Changing a minibinder against a bacterial phage-related protein

The target is a phage-related protein from bacteria: MNAKIDEELMALPEDMRARFSRIAFLIEEMSLERIREPHVKHLYGSLWEIRMTSRTGIGRALYVVTAEKNVVVVRAFVKKTRKTPRHEIGLALERAKEVLR

The starting binder: MFTIRRNKGKMTPEAAAEFIFDLRDAYNEYYPQYRRVVAAKAAGAAGADGDDDEEDEYYLRDELRSLRFMARILRRALRKDGLEELIPLLRL

This is the structural model for those sequences.
């Protein structure tokens, strides 16, 4: 069941995955406080988003930060609008419940 | 579930080089596109895609700024990890 996020990430266009990988590298090597807009944005409660805008579309990866300060990506998708839809936030928060115990 | 774990070790020369070249490749891909869009806009081109030029310029400018920002961060990490000899490769 946890393979859904891997499938979602692999379904992104290559340029979006490249931007995701660059941001992931920065998260691994640096303090999370140094990474902010335009690369990441707070959405609601514990939920954050990684922005993967490209010429082919608008990509988002939604994540939460655990007590151990690891970043867990819980949803990735391509959308047509600027704002992250409410249903995507709801789904991401539902998936995050298993992580944020 | 996809977890990004915080790395407490030193960056390897191979990982650093891969990231440097990825940034350079991306910059070399987007910079000519940005210059073309800006040049077309300045020439007052009567193209059919006039509304799209403003969105393309914004997107390309944002990508180039992001890549330059990542390069600044990488330069600091290279110094911290004793890989200063790679810094000249990081020219954006």
């Amino acid at each position: 069941m946890n393979a859904k996020i891997d499938e979602e990430l692999m379904a992104l266009p290559e340029d979006m995955r490249a931007r995701f990988s660059r941001i992931a590298f920065l998260i691994e090597e640096m303090s999370l406080e140094r990474i902010r807009e335009p690369h990441v944005k707070h959405l609601y409660g514990s939920l954050w988003e990684i922005r993967m805008t490209s010429r082919t579309g608008i990509g988002r990866a939604l994540y939460v930060v655990t007590a151990e300060k690891n970043v867990v990506v819980v949803r990735a998708f391509v959308k047509k609008t600027r704002k992250t839809p409410r249903h995507e936030i709801g789904l991401a928060l539902e998936r995050a419940k298993e992580v944020l115990r | 579930m996809f977890t990004i774990r915080r790395n407490k070790g030193k960056m390897t020369p191979e990982a650093a080089a891969e990231f440097i070249f990825d940034l350079r490749d991306a910059y070399n891909e987007y910079y000519p596109q940005y210059r073309r869009v800006v040049a077309a806009k300045a020439a007052g081109a009567a193209g059919a895609d006039g509304d799209d030029d403003e969105e393309d310029e914004y997107y390309l400018r944002d990508e180039l700024r992001s890549l330059r920002f990542m390069a600044r961060i990488l330069r600091r990490a290279l110094r911290k990890d004793g890989l200063e000899e790679l810094i000249p490769l990081l020219r954006l």

All structures and effects described here are unverified predictions from a structural model, not measurements.

The first candidate has threonine in place of Ile4 and glutamate in place of Met11 in the binder's N-terminal loop, plus glutamate in place of Asp62 in its second helix. Its affinity is estimated to be far lower than the starting binder's, and it has no reliable pose. Ile4 lies against target Ala24, Ile27 and Val71, Met11 against target Phe25, and Asp62 pairs with target Arg19. Polar replacements probably suit those greasy patches poorly, so the original stays as the working design.

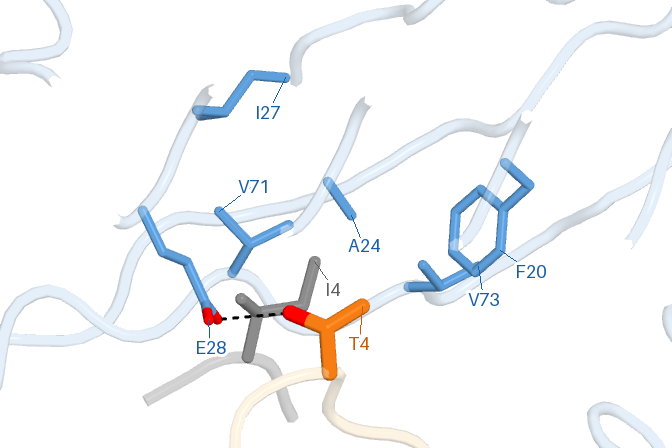
Threonine in place of Ile4 near target Ala24, Ile27 and Val71, with the old side chain gray, the new one orange and target residues blue. The close-ups each come from a single predicted structure, whose polar contacts are dashed; some don't hold up in repeat predictions, and the text doesn't count them.

Next come aspartate in place of Glu63 and glutamate in place of Leu67, both in the second helix. The prediction is a decline from the working design, with no dependable pose. Shortening Glu63 may strain its salt bridge to target Arg19, and an acid may not replace Leu67's packing against target Arg22.

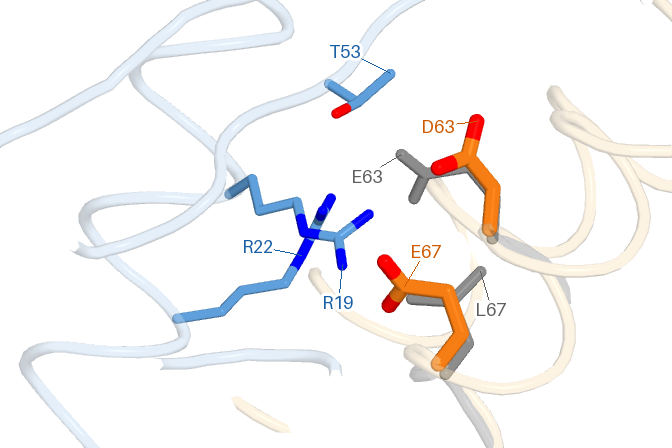
Aspartate at 63 and glutamate at 67, overlaid on the earlier pose near target Arg19 and Arg22.

With tyrosine in place of Met11, leucine in place of Phe19 (first helix), lysine in place of Phe69 and glutamine in place of Arg76 (second helix), the modelled effect on binding is a large reduction. Placement is uncertain, but Met11 and Phe19 originally cover target Phe25, and Phe69 meets target His39. Disturbing that packing may outweigh removing Arg76's repulsion with target Arg34.

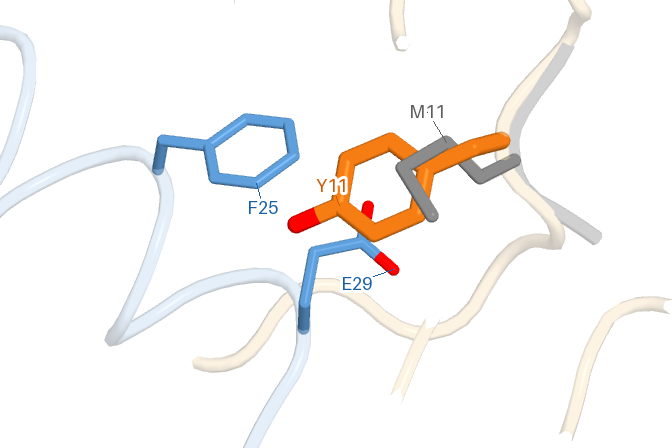
Tyrosine in place of Met11, overlaid on the earlier pose near target Phe25 and Glu29.

Another candidate uses proline in place of Phe2, phenylalanine in place of Tyr30, alanine in place of Tyr59 and leucine in place of Ile73. Expected affinity is sharply reduced, and no clear pose emerges. The loop's Phe2 sits among target Ile5, Leu9 and Phe20, while the first helix's Tyr30 only grazes the target. In the second helix, Tyr59 covers target Thr53 to Arg55, and Ile73 meets target Leu26 and Met30. No single change can be blamed.

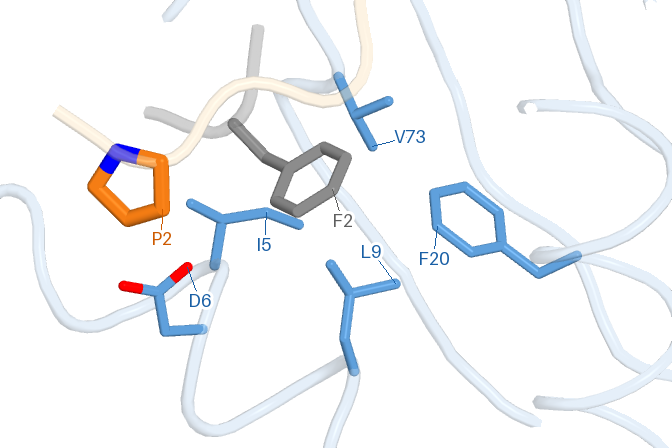
Proline in place of Phe2, overlaid on the earlier pose near target Ile5, Leu9 and Phe20.

Glutamine in place of Tyr59 with alanine in place of Ser66, along the second helix, is predicted to weaken the interaction. The pose is unresolved, but alanine cannot make Ser66's hydrogen bond to target His39, and glutamine lacks Tyr59's flat packing surface.

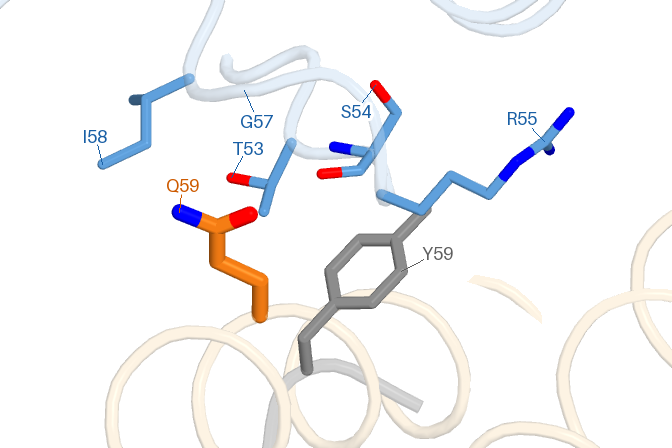
Glutamine in place of Tyr59 beside target Thr53, Ser54 and Arg55.

For valine in place of Phe2 and tyrosine in place of Ile73, affinity is estimated to be higher, and this becomes the working design. Valine keeps the packing on target Ile5 and Leu9 and the backbone hydrogen bond to target Val73, so a ring seems unnecessary there. Tyrosine retains target Leu26 and Met30 and also reaches Ile35.

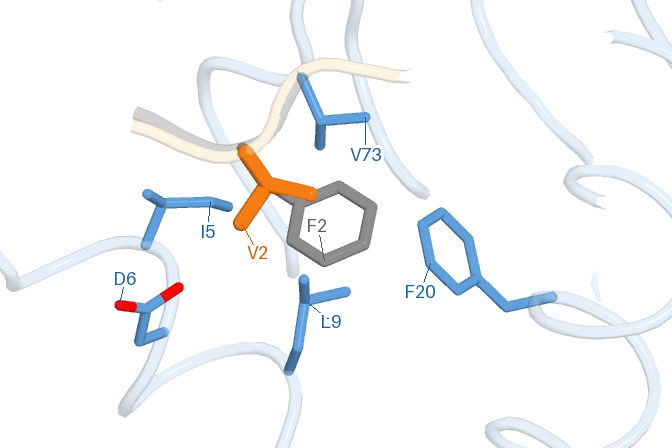
Valine in place of Phe2 near target Ile5, Leu9 and Val73.

Now take proline in place of Val2, glutamine in place of Arg6, arginine in place of Ala15 and aspartate in place of Tyr73. The prediction is an improvement, and all are carried forward. In the first helix, Arg15 lies along target Phe25, which alanine hardly reached, and forms salt bridges with target Glu28 and Glu29, a plausible source of gain. Gln6 keeps the loop's hydrogen bond to the target's Met30 backbone. Asp73 hydrogen-bonds to target His39, while binder Ser66 stops doing so. Pro2 preserves valine's contacts, so proline is evidently tolerated here.

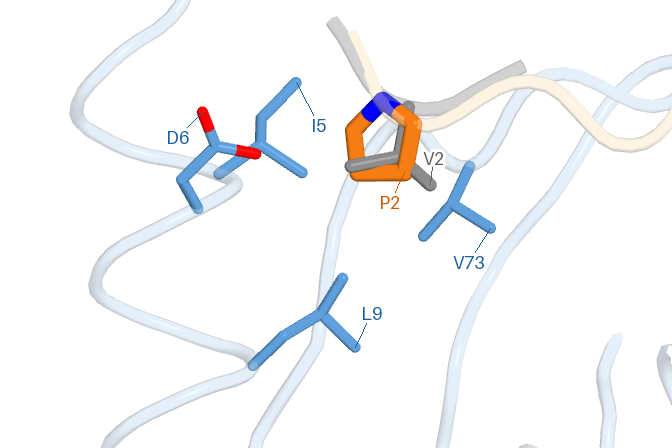
Proline in place of Val2 near target Ile5, Leu9 and Val73.

The computed effect of tyrosine in place of Arg5 and tyrosine in place of Arg15 is a large reduction in binding, without a trustworthy pose. The loop's Arg5 only brushes the target, so losing Arg15's charge pairing with target Glu28 and Glu29 is the likelier cause.

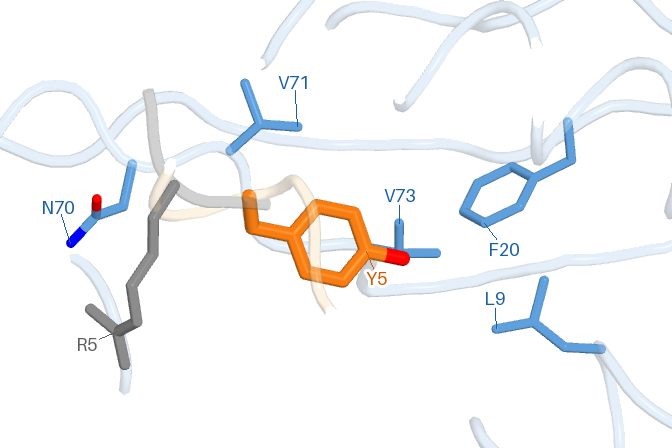
Tyrosine in place of Arg5, overlaid on the earlier pose near target Asn70 and Val71.

After asparagine in place of Glu63 and isoleucine in place of Arg76, predicted affinity is greatly improved, and both are kept. Asn63 trades the salt bridge to target Arg19 for hydrogen bonds to target Thr53, including its backbone. Ile76 rests on target Arg34, where arginine had no stable contact. Nearby, binder Tyr58 and Asp62 pick up target Arg51, suggesting that the second helix seats better against this strand.

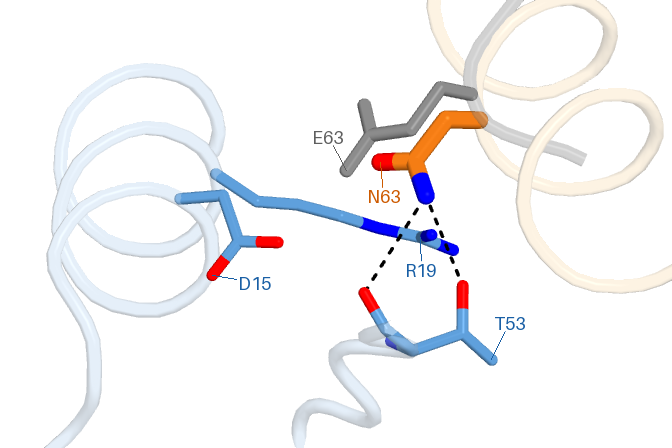
Asparagine in place of Glu63 near target Arg19 and Thr53.

Arginine in place of Gln33, alanine in place of Glu55 and arginine in place of Lys80 together leave the modelled interaction about as strong, and are not kept. Gln33 in the first helix and Glu55 in the second give up only glancing contact with target Arg55. Farther along the second helix, Arg80 adds a hydrogen bond to the target's Glu29 backbone, without evident net benefit.

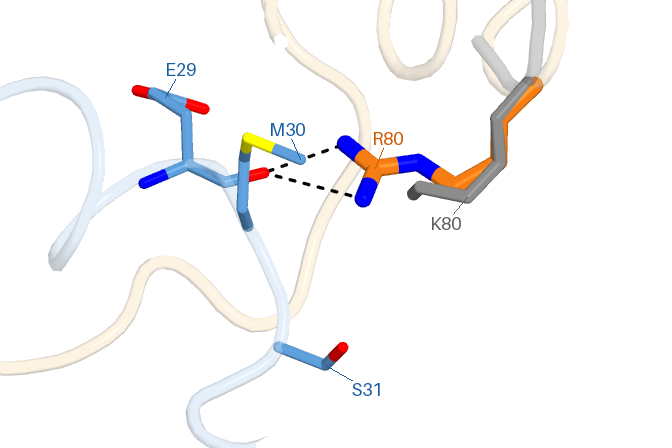
Arginine in place of Lys80 near target Glu29 and Met30.

With glutamate in place of Met11 and isoleucine in place of Leu23, affinity is estimated to be far lower, and the pose is unreliable. Leu23, in the first helix, just skims target Arg22. Met11 rests on target Phe25 and Glu29, so glutamate probably swaps useful packing for charge repulsion.

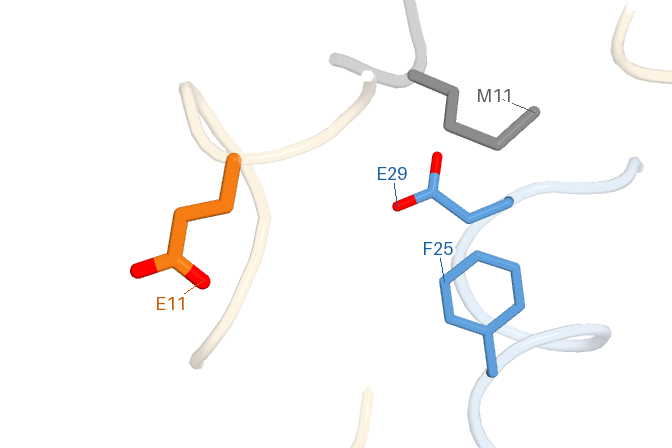
Glutamate in place of Met11, overlaid on the earlier pose near target Phe25 and Glu29.

The next candidate carries lysine in place of Arg15 and, in the second helix, tyrosine in place of Asp62, serine in place of Asp73 and valine in place of Ala77. The prediction is a steep decline, with no settled pose. Tyrosine cannot reproduce Asp62's salt bridges to target Arg19 and Arg51. Arg15's pairing with the target's glutamates and Asp73's bond to target His39 may also suffer, whereas Ala77 has little contact to lose.

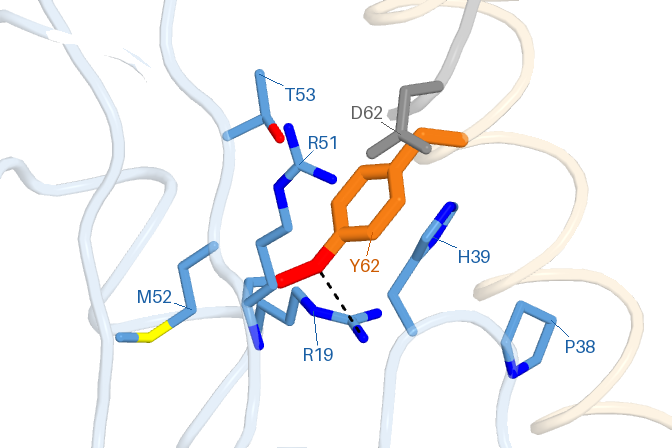
Tyrosine in place of Asp62 near target Arg19, Arg51 and Thr53.

The expected effect of alanine in place of Tyr59 and leucine in place of Ala77 is roughly neutral, so the working design stands. Ala59 keeps target Ser54 but loses Arg55, and binder Asp62 lets go of target Arg51. Leu77 gains packing on target Glu29 and Met30, which may offset those losses.

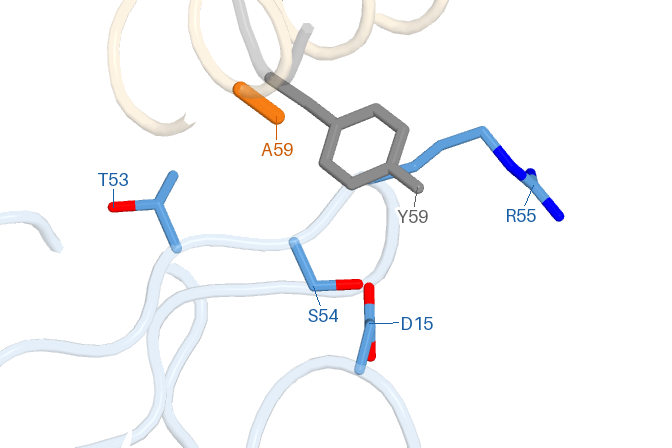
Alanine in place of Tyr59 beside target Ser54 and Arg55.

After tyrosine in place of Arg15, glutamate in place of Ala26, asparagine in place of Asp62 and valine in place of Leu67, computed affinity is much reduced. Tyr15 still covers target Phe25, but the salt bridges from binder positions 15 and 62 vanish, and Val67 loses target Arg22. A new bridge from the first helix's Glu26 to target Arg19 apparently cannot compensate.

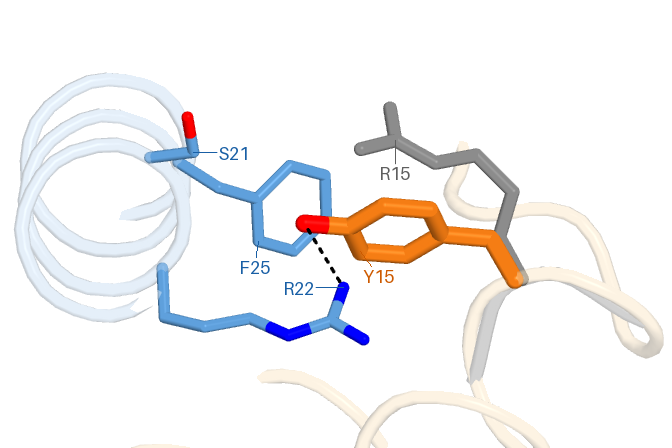
Tyrosine in place of Arg15 near target Arg22 and Phe25, with the old binder overlaid on the new pose.

Valine in place of Ile4 with glutamate in place of Asn63 is predicted to weaken the interaction. The shorter valine keeps its backbone bond to target Val71 but no longer packs against it. Glu63 regains target Arg19 at the cost of the hydrogen bonds to target Thr53. Either loss could matter.

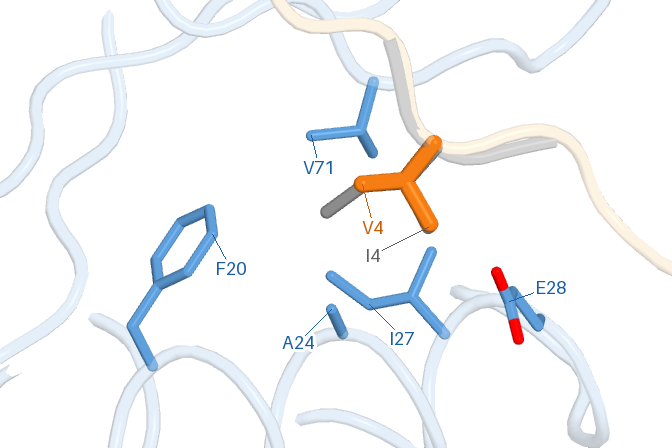
Valine in place of Ile4 near target Ala24, Ile27 and Val71.

For glutamine in place of Met1, leucine in place of Ala77 and arginine in place of Lys80, affinity is estimated to be higher, and all are adopted. At the loop's tip, Gln1 gives up target Ile5 and Val99, keeps Val72, and gains Met1 and a hydrogen bond with Asn2. Leu77 again covers target Glu29 and Met30, and Arg80 bonds to the Glu29 backbone. Both appeared in neutral candidates with other partners, so the credit stays shared.

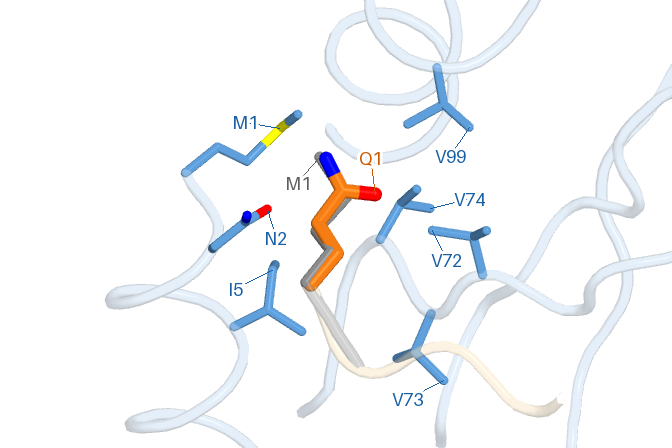
Glutamine in place of Met1 near target Met1, Asn2 and Val72.

With asparagine in place of Gln1, aspartate in place of Asn7 and serine in place of Asp62, the prediction is a large decline. Asn1 loses glutamine's packing, and the loop's Asp7 sets a negative charge beside target Glu29, where asparagine made a hydrogen bond. Ser62 hydrogen-bonds to target Arg19 and Thr53 but cannot form aspartate's salt bridges.

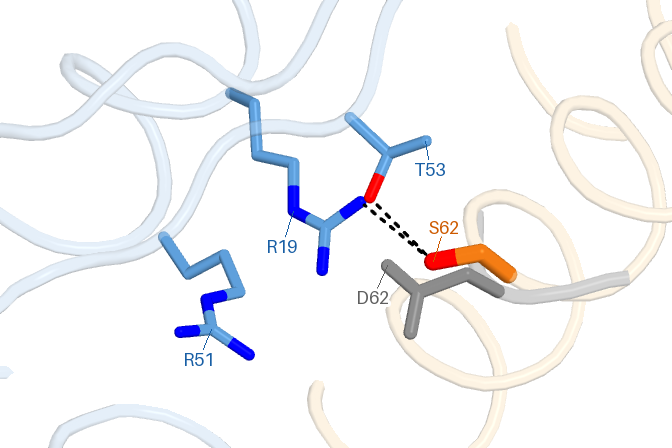
Serine in place of Asp62 near target Arg19, Arg51 and Thr53.

The best design overall is the one that adds Gln1, Leu77 and Arg80, with a confidently modelled interface and far better predicted binding than the start: QPTIRQNKGKMTPERAAEFIFDLRDAYNEYYPQYRRVVAAKAAGAAGADGDDDEEDEYYLRDNLRSLRFMARDLRILLRRDGLEELIPLLRL

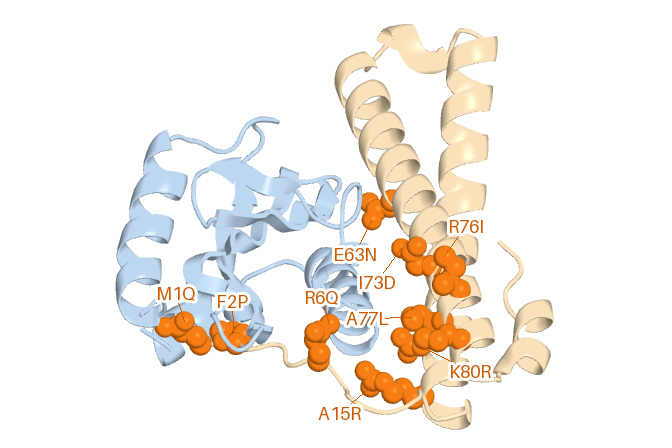
The whole final complex, target pale blue and binder pale orange, with side chains that differ from the start as orange spheres.

The predictions favor a binder loop whose backbone pairs with target Val71 and Val73, with a compact nonpolar residue at 2, isoleucine at 4 and a neutral amide at 7. Around target Phe25 they favor the binder's Met11 and Phe19, with Arg15 reaching the target's Glu28 and Glu29. In the second helix they favor Asp62 against target Arg19 and Arg51, Asn63 bonding to target Thr53, and Leu67 against target Arg22. Asp73 facing target His39, and Leu77 and Arg80 near target Glu29, also fit.

They disfavor acids at binder positions 7 and 11 beside target Glu29, a smaller residue at 4, and replacing Arg15 or Asp62. Every candidate changes several residues at once, so each of these preferences is an inference.